Engineer: The target is a bacterial PIN domain-containing protein, possibly just one domain of it: MPSSRLLLDTNVLLASLLSPDRLPKTTQTILTDPNHTILFSAVSLWEIAIKSSLRRPDFDFEPQDIYQLAQETGFTELPMESIHTFLLASLPWHHKDPFDRLLVAQAVTLPSRLLTTDAALVPYSPLVDCIAWES

The starting design is a 77-residue minibinder: MRFTEKEINRKLLEIMKDNPKLDPNHISLVMMGLRDYGFNLKEYEELVEFLKKTGGKPTVKELKEAVEEIVKRKEAQ

A model of the two together, with the target as the first chain:
Amino acid sequence: MPSSRLLLDTNVLLASLLSPDRLPKTTQTILTDPNHTILFSAVSLWEIAIKSSLRRPDFDFEPQDIYQLAQETGFTELPMESIHTFLLASLPWHHKDPFDRLLVAQAVTLPSRLLTTDAALVPYSPLVDCIAWES
Amino acid sequence: MRFTEKEINRKLLEIMKDNPKLDPNHISLVMMGLRDYGFNLKEYEELVEFLKKTGGKPTVKELKEAVEEIVKRKEAQ
Repeated sequence: MPSSRLLLDTNVLLASLLSPDRLPKTTQTILTDPNHTILFSAVSLWEIAIKSSLRRPDFDFEPQDIYQLAQETGFTELPMESIHTFLLASLPWHHKDPFDRLLVAQAVTLPSRLLTTDAALVPYSPLVDCIAWES
Repeated sequence: MRFTEKEINRKLLEIMKDNPKLDPNHISLVMMGLRDYGFNLKEYEELVEFLKKTGGKPTVKELKEAVEEIVKRKEAQ
């Protein structure tokens, strides 16, 4: 009955789909465990679209391709809904990235754990699980 | 009877409107009850009554205990 949902931040989403070896082995095991529902957010697709449109030389991803790959991998889309914004105004400013703040708000609202590599998100909620990249 | 996702969203909105002092940890506990444990109307009303009794400002620990108590009664049935 307790939540088995795991929301990926944008960097973890991209790594899980494109470069899973960059993630700790324990994380790779969790991401393939059928008892977990692995979520990716429309907020992450929006972030990917923004970064793609800025033509950064090290960012060569299209949001529609990431969407299709996530679906094929068995990840579940989390749409953006108005209720995911309701607590944003009250969130402390530990981190200024609007995409990450919204991902935290979505995780809190579901509820879901949020898997991130950004330690700055940890103060927002016990649901934030910060991992290191695999060396 | 489990609420639909649209009903859960409306219930969250109602709780937040009536209890504007709740923080993210409170909201996660409310949603754990509604979505994960599948509170029905009676269980939802018990949660709302608890929030009224505490003036919409329970500690996170108090709310966690209240939710767990509702869950225990639900599972005993």

How does it sit?

Analyst: The binder's first helix sets N9 against target I83, and L13 and M16 against target F86. Its second helix runs along target V108, T109 and L110, then reaches target M1, P2 and R5. All structures and binding effects here are computed estimates, not measurements.

Engineer: Take M to V at position 16 with R to W at position 35. Binder M16 rests on target F86, while R35 hydrogen-bonds to the target backbone at T109 and L110. Say whether the pair raises binding.

Analyst: It doesn't; predicted binding falls sharply, and no reliable pose emerges. Valine has less reach and tryptophan cannot reproduce arginine's hydrogen bonding, so either could be responsible.

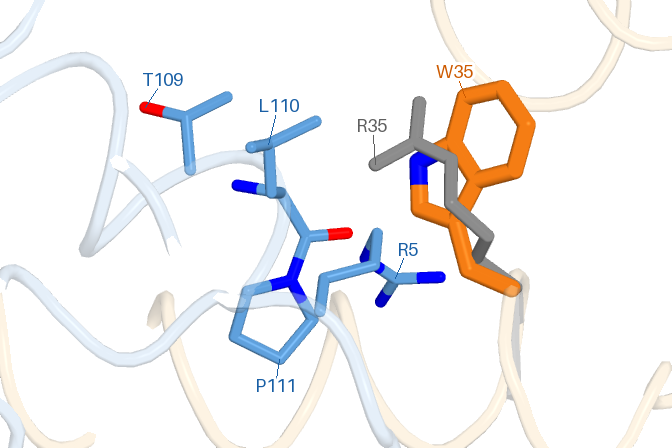
R to W at position 35, overlaid on the earlier pose, with the old side chain gray, the new one orange, and target R5, T109, L110 and P111 blue. These views use one predicted model apiece and draw its polar contacts as dashes; some don't hold up in repeat predictions, and the text doesn't count them.

Engineer: In the second helix, binder M32 grazes target P111. Does M to W at position 32 make the association less stable?

Analyst: Yes, the modelled association is less stable, and the binder's placement is uncertain. The large ring may be hard to seat in this particular sequence.

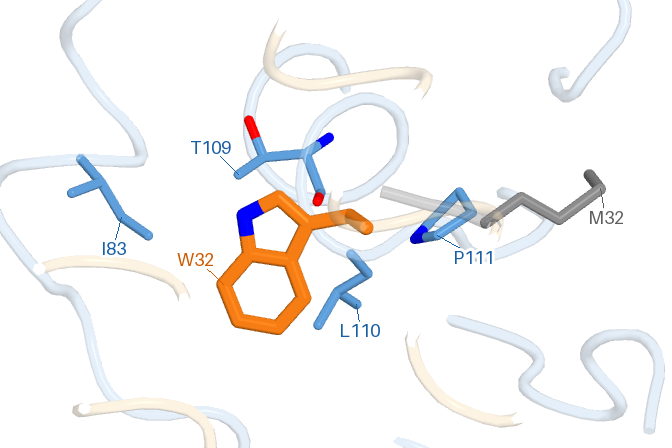
M to W at position 32, overlaid on the earlier pose, with target I83, T109, L110 and P111.

Engineer: Binder D36 touches target P2 and forms a salt bridge with target R5. Should D to L at position 36 bind worse than the best design so far?

Analyst: Yes, it is predicted to bind worse. Binder L36 and M31 pick up target P111, but the salt bridge goes, as does the hydrogen bond from binder S28 to the target V108 backbone. The added packing probably cannot repay those losses.

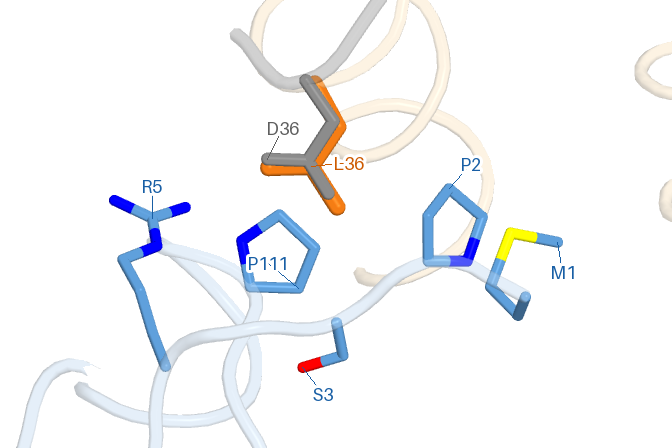
D to L at position 36, with target M1, P2, S3, R5 and P111.

Engineer: In the first helix, binder L12 just brushes target I83 and T109. Would L to K at position 12 compromise the hold?

Analyst: Yes, severely in the prediction, leaving no dependable pose. Lysine may put a charge where nonpolar packing is needed, at the interface or within the binder.

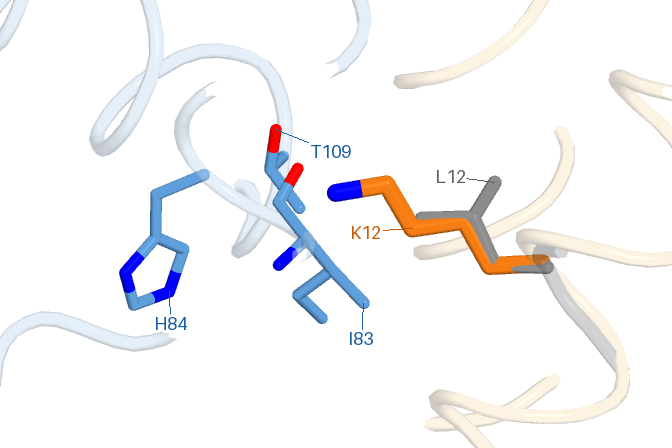
L to K at position 12, overlaid on the earlier pose, with target I83, H84 and T109.

Engineer: Binder Y37 lies against target M1 and P2. Give me a call on Y to F at position 37: keep, cut, or indifferent?

Analyst: Indifferent; predicted binding is flat. Phenylalanine retains only target P2, suggesting the hydroxyl and the M1 contact add little here. The starting design stays.

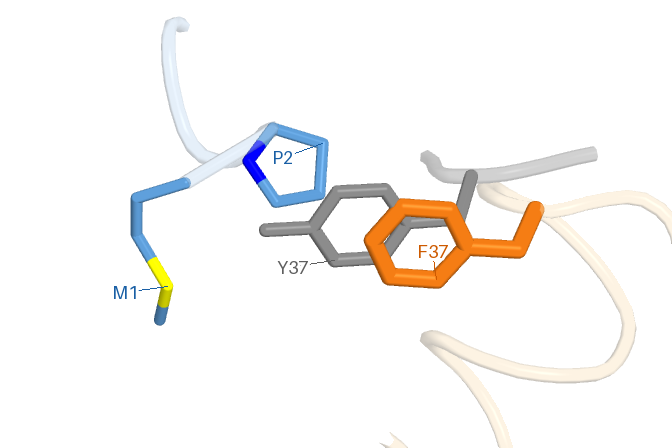
Y to F at position 37, with target M1 and P2.

Engineer: Binder N9 leans on target I83. Say whether N to K at position 9 raises binding.

Analyst: It does in the prediction, making this the best design so far. K9 keeps target I83, reaches F86 and hydrogen-bonds to S82. Its long carbon chain probably suits the hydrophobic pair, while its amine can serve the serine.

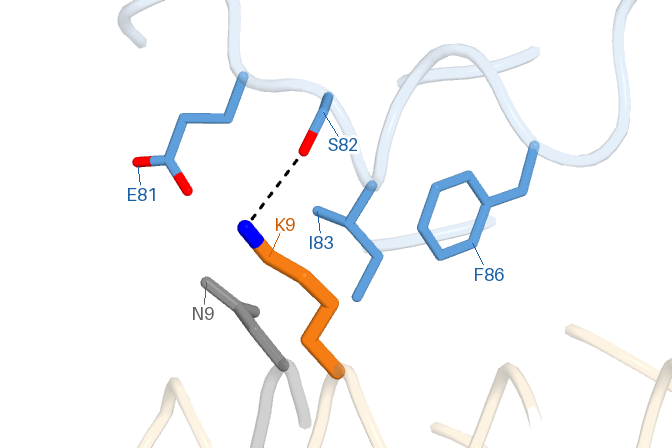
N to K at position 9, with target E81, S82, I83 and F86.

Engineer: With K9 carried forward, binder D36 still meets target P2 and pairs with R5. Does D to K at position 36 make the association less stable?

Analyst: Yes, it is predicted to be far less stable, with no trustworthy pose. A positive charge would likely repel target R5. Both replacements here point to the value of the acid.

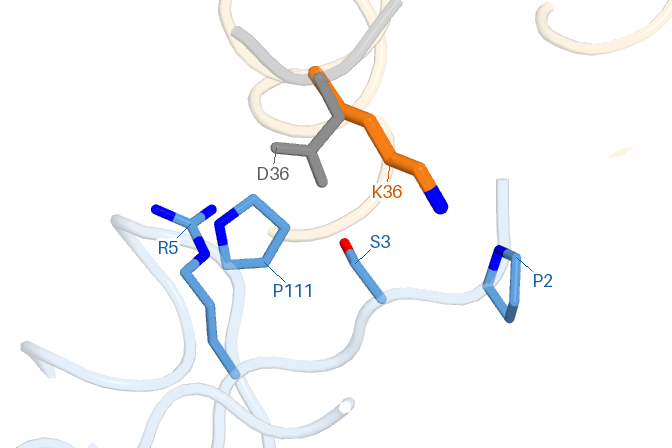
D to K at position 36, with target P2, S3, R5 and P111.

Engineer: Binder L13 contacts target F86, and binder I27 contacts target L87 and V108. Should L to M at position 13 with I to Q at position 27 bind worse?

Analyst: Yes, much worse by the prediction, and the pose is unresolved. Polar glutamine facing a hydrophobic patch is a plausible cause, though the variant doesn't separate the replacements.

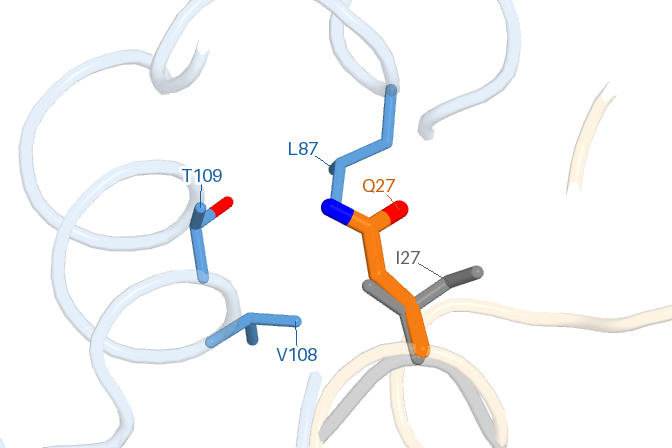
I to Q at position 27, overlaid on the earlier pose, with target L87, V108 and T109.

Engineer: In the K9 design, binder M32 rests against target P111. Would M to W at position 32 compromise the hold here?

Analyst: Unlikely; the modelled hold tightens, and W32 is carried forward. Its ring covers target M1 and P2, and binder L29 also gains M1. This replacement hurt before, and only position 9 differs, so K9 may steady an arrangement that accommodates the ring.

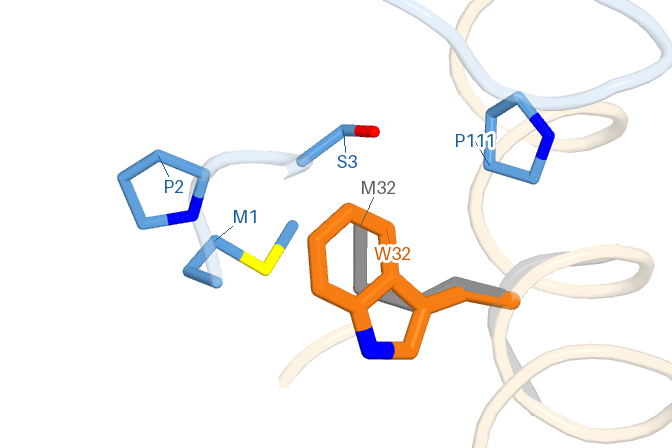
M to W at position 32, with target M1, P2, S3 and P111.

Engineer: Binder L13 sits on target F86. What is your call on L to Y at position 13: keep, cut, or indifferent?

Analyst: Indifferent; computed binding is about the same, so L13 stays. Tyrosine also meets target F86, while binder W32 loses target P2. Either side chain seems able to cover the phenylalanine.

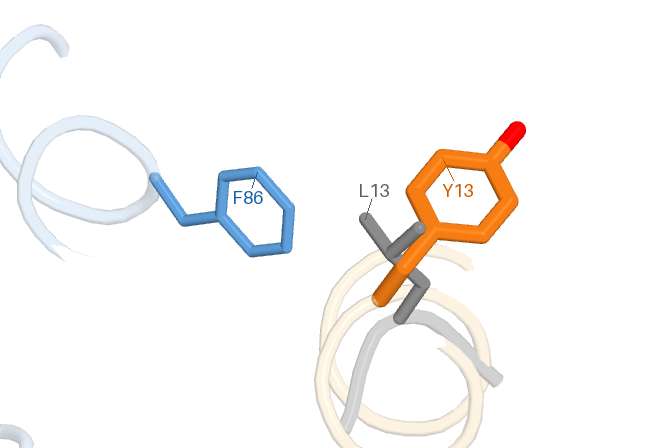
L to Y at position 13, with target F86.

Engineer: Binder W32 covers target M1 and P2. Say whether W to I at position 32 raises binding.

Analyst: It doesn't; it greatly lowers predicted binding. Isoleucine touches target P111 instead, and binder L29 loses target M1. The short, branched side chain probably cannot reach the start of the target chain.

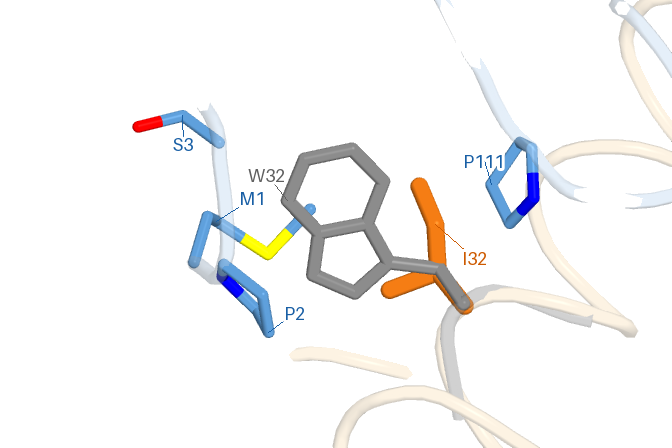
W to I at position 32, with target M1, P2, S3 and P111.

Engineer: Consider K to G at position 21 with N to E at position 25. Binder K21, in a loop, has no consistent target contact; N25, in the second helix, touches target P126. Is the association less stable?

Analyst: No, it is predicted to be more stable, and both replacements are carried forward. G21 still has no regular partner and E25 still touches target P126, so the contacts don't explain the gain, and neither replacement can be credited alone.

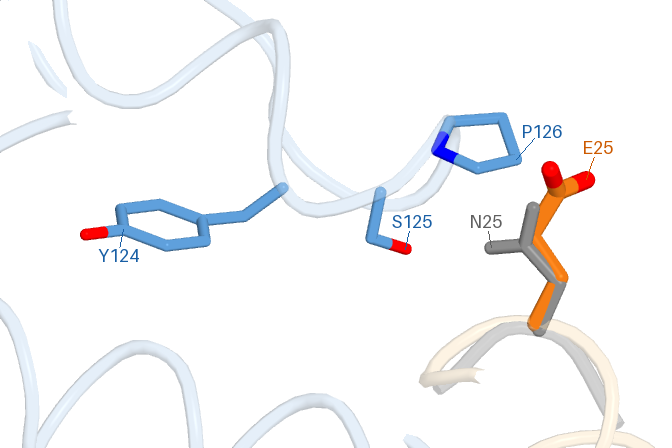
N to E at position 25, with target Y124, S125 and P126.

Engineer: Binder L13 meets target F86, and R35 hydrogen-bonds to the target backbone at T109 and L110. Should L to G at position 13 with R to H at position 35 bind worse than the best design so far?

Analyst: Yes, weaker binding is expected. G13 only skims target F86, and H35 grazes target L110 without those hydrogen bonds. Lost packing, lost bonding or both could account for it.

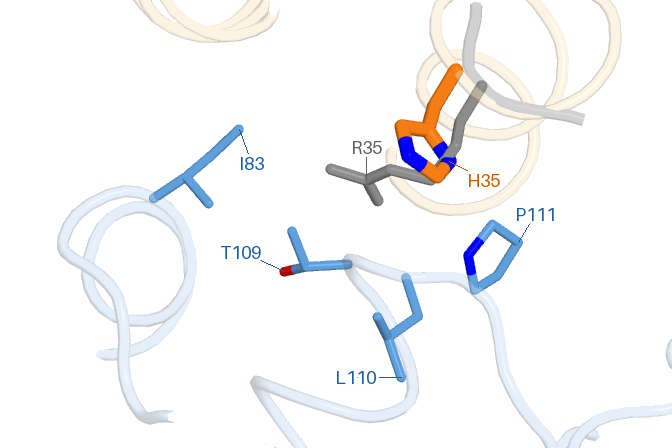
R to H at position 35, with target I83, T109, L110 and P111.

Engineer: Binder V30, in the second helix, makes no lasting target contact. Would V to I at position 30 compromise the hold?

Analyst: Unlikely; the predicted hold stays about the same, and V30 remains. Isoleucine doesn't engage the target either, so the extra carbon presumably matters little.

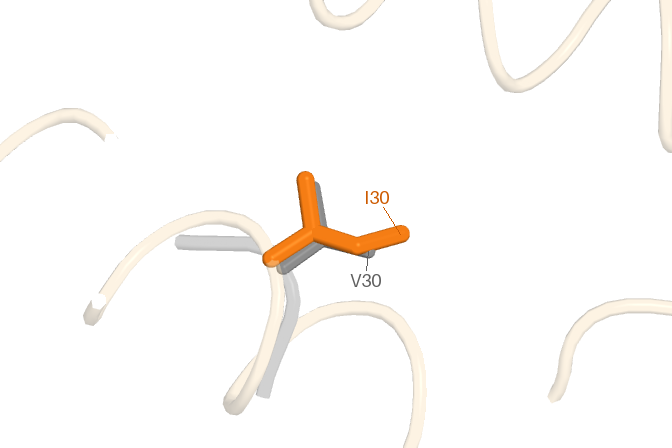
V to I at position 30, with no target residue near enough to draw.

Engineer: Binder M31 lies on target T109, and W32 now spans target M1, P2 and P111. Give me a call on M to T at position 31 with W to M at position 32.

Analyst: Cut; predicted binding worsens. T31 keeps target T109 and adds a hydrogen bond to its backbone. M32 retains target M1 and P111 but not P2, and binder L29 loses target M1. Lost packing may outweigh the new bond, though neither replacement is isolated.

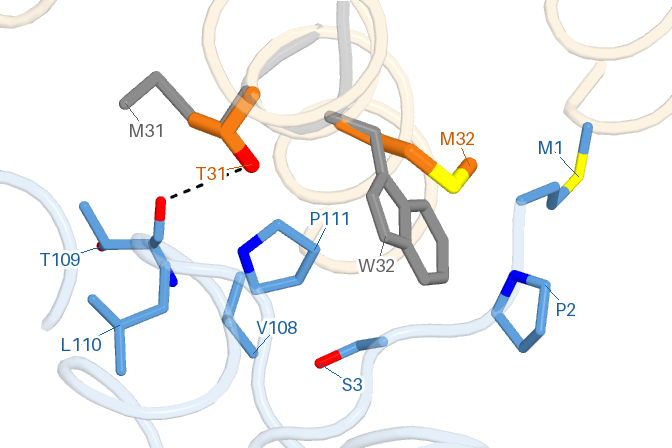
M to T at position 31 and W to M at position 32, with target M1, P2, S3, V108, T109, L110 and P111.

Engineer: Binder L13 still rests on target F86. With G21 and E25 present, say whether L to Y at position 13 raises binding.

Analyst: It doesn't; predicted binding is flat again, and leucine stays. Tyrosine now only brushes target F86, suggesting this position tolerates looser packing.

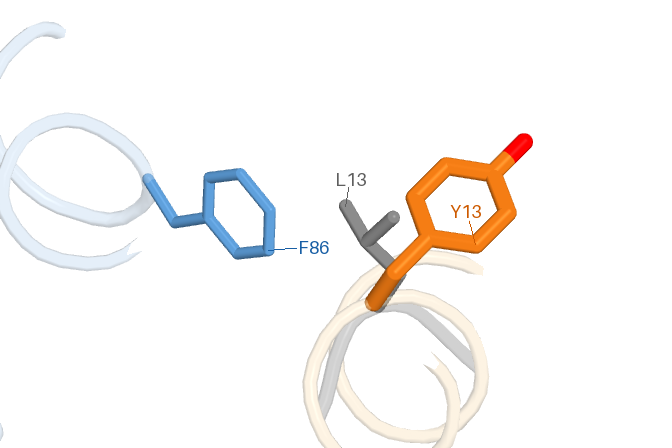
L to Y at position 13, with target F86.

Engineer: Binder K9 hydrogen-bonds to target S82 and lies across I83 and F86. Does K to L at position 9 make the association less stable?

Analyst: Yes, far less stable in the prediction, with no convincing pose. Leucine is shorter and has no polar tip. Since asparagine also trails lysine, this site probably rewards reach combined with hydrogen bonding.

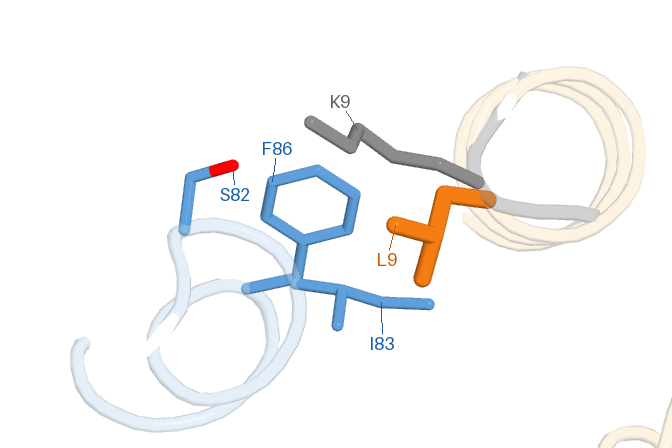
K to L at position 9, overlaid on the earlier pose, with target S82, I83 and F86.

Engineer: Which design is best overall?

Analyst: The one with N to K at position 9, K to G at position 21, N to E at position 25 and M to W at position 32. It is predicted to bind far better than the start, with a confidently modelled interface: MRFTEKEIKRKLLEIMKDNPGLDPEHISLVMWGLRDYGFNLKEYEELVEFLKKTGGKPTVKELKEAVEEIVKRKEAQ

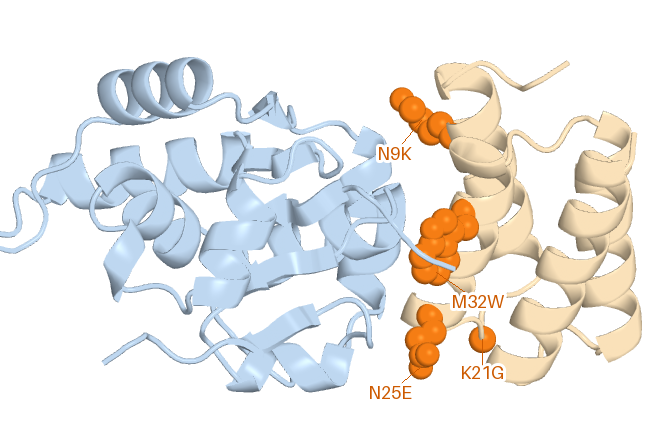
The whole final complex, with the target pale blue, the binder pale orange and the side chains that differ from the start as orange spheres.

Engineer: What does this target want from a binder?

Analyst: On the binder's first helix, the predictions favor lysine at 9 against target S82, I83 and F86, with hydrophobic residues at 12, 13 and 16 covering target I83, F86 and L87. Position 13 also accepts tyrosine.

On the second helix, they favor aspartate at 36 facing target R5 and, once K9 is present, tryptophan at 32 across target M1, P2 and P111. Binder P24, I27 and M31 supply nonpolar packing on target V108 and T109, while binder S28 and R35 hydrogen-bond to the target backbone from V108 to L110. Support for binder M16, I27, M31 and R35, like that for G21 and E25, comes only from paired replacements.

The predictions disfavor lysine at 12 or 36, leucine at 9 or 36, and isoleucine at 32. They also favor judging each replacement in context, since the same tryptophan can hurt one design and help another.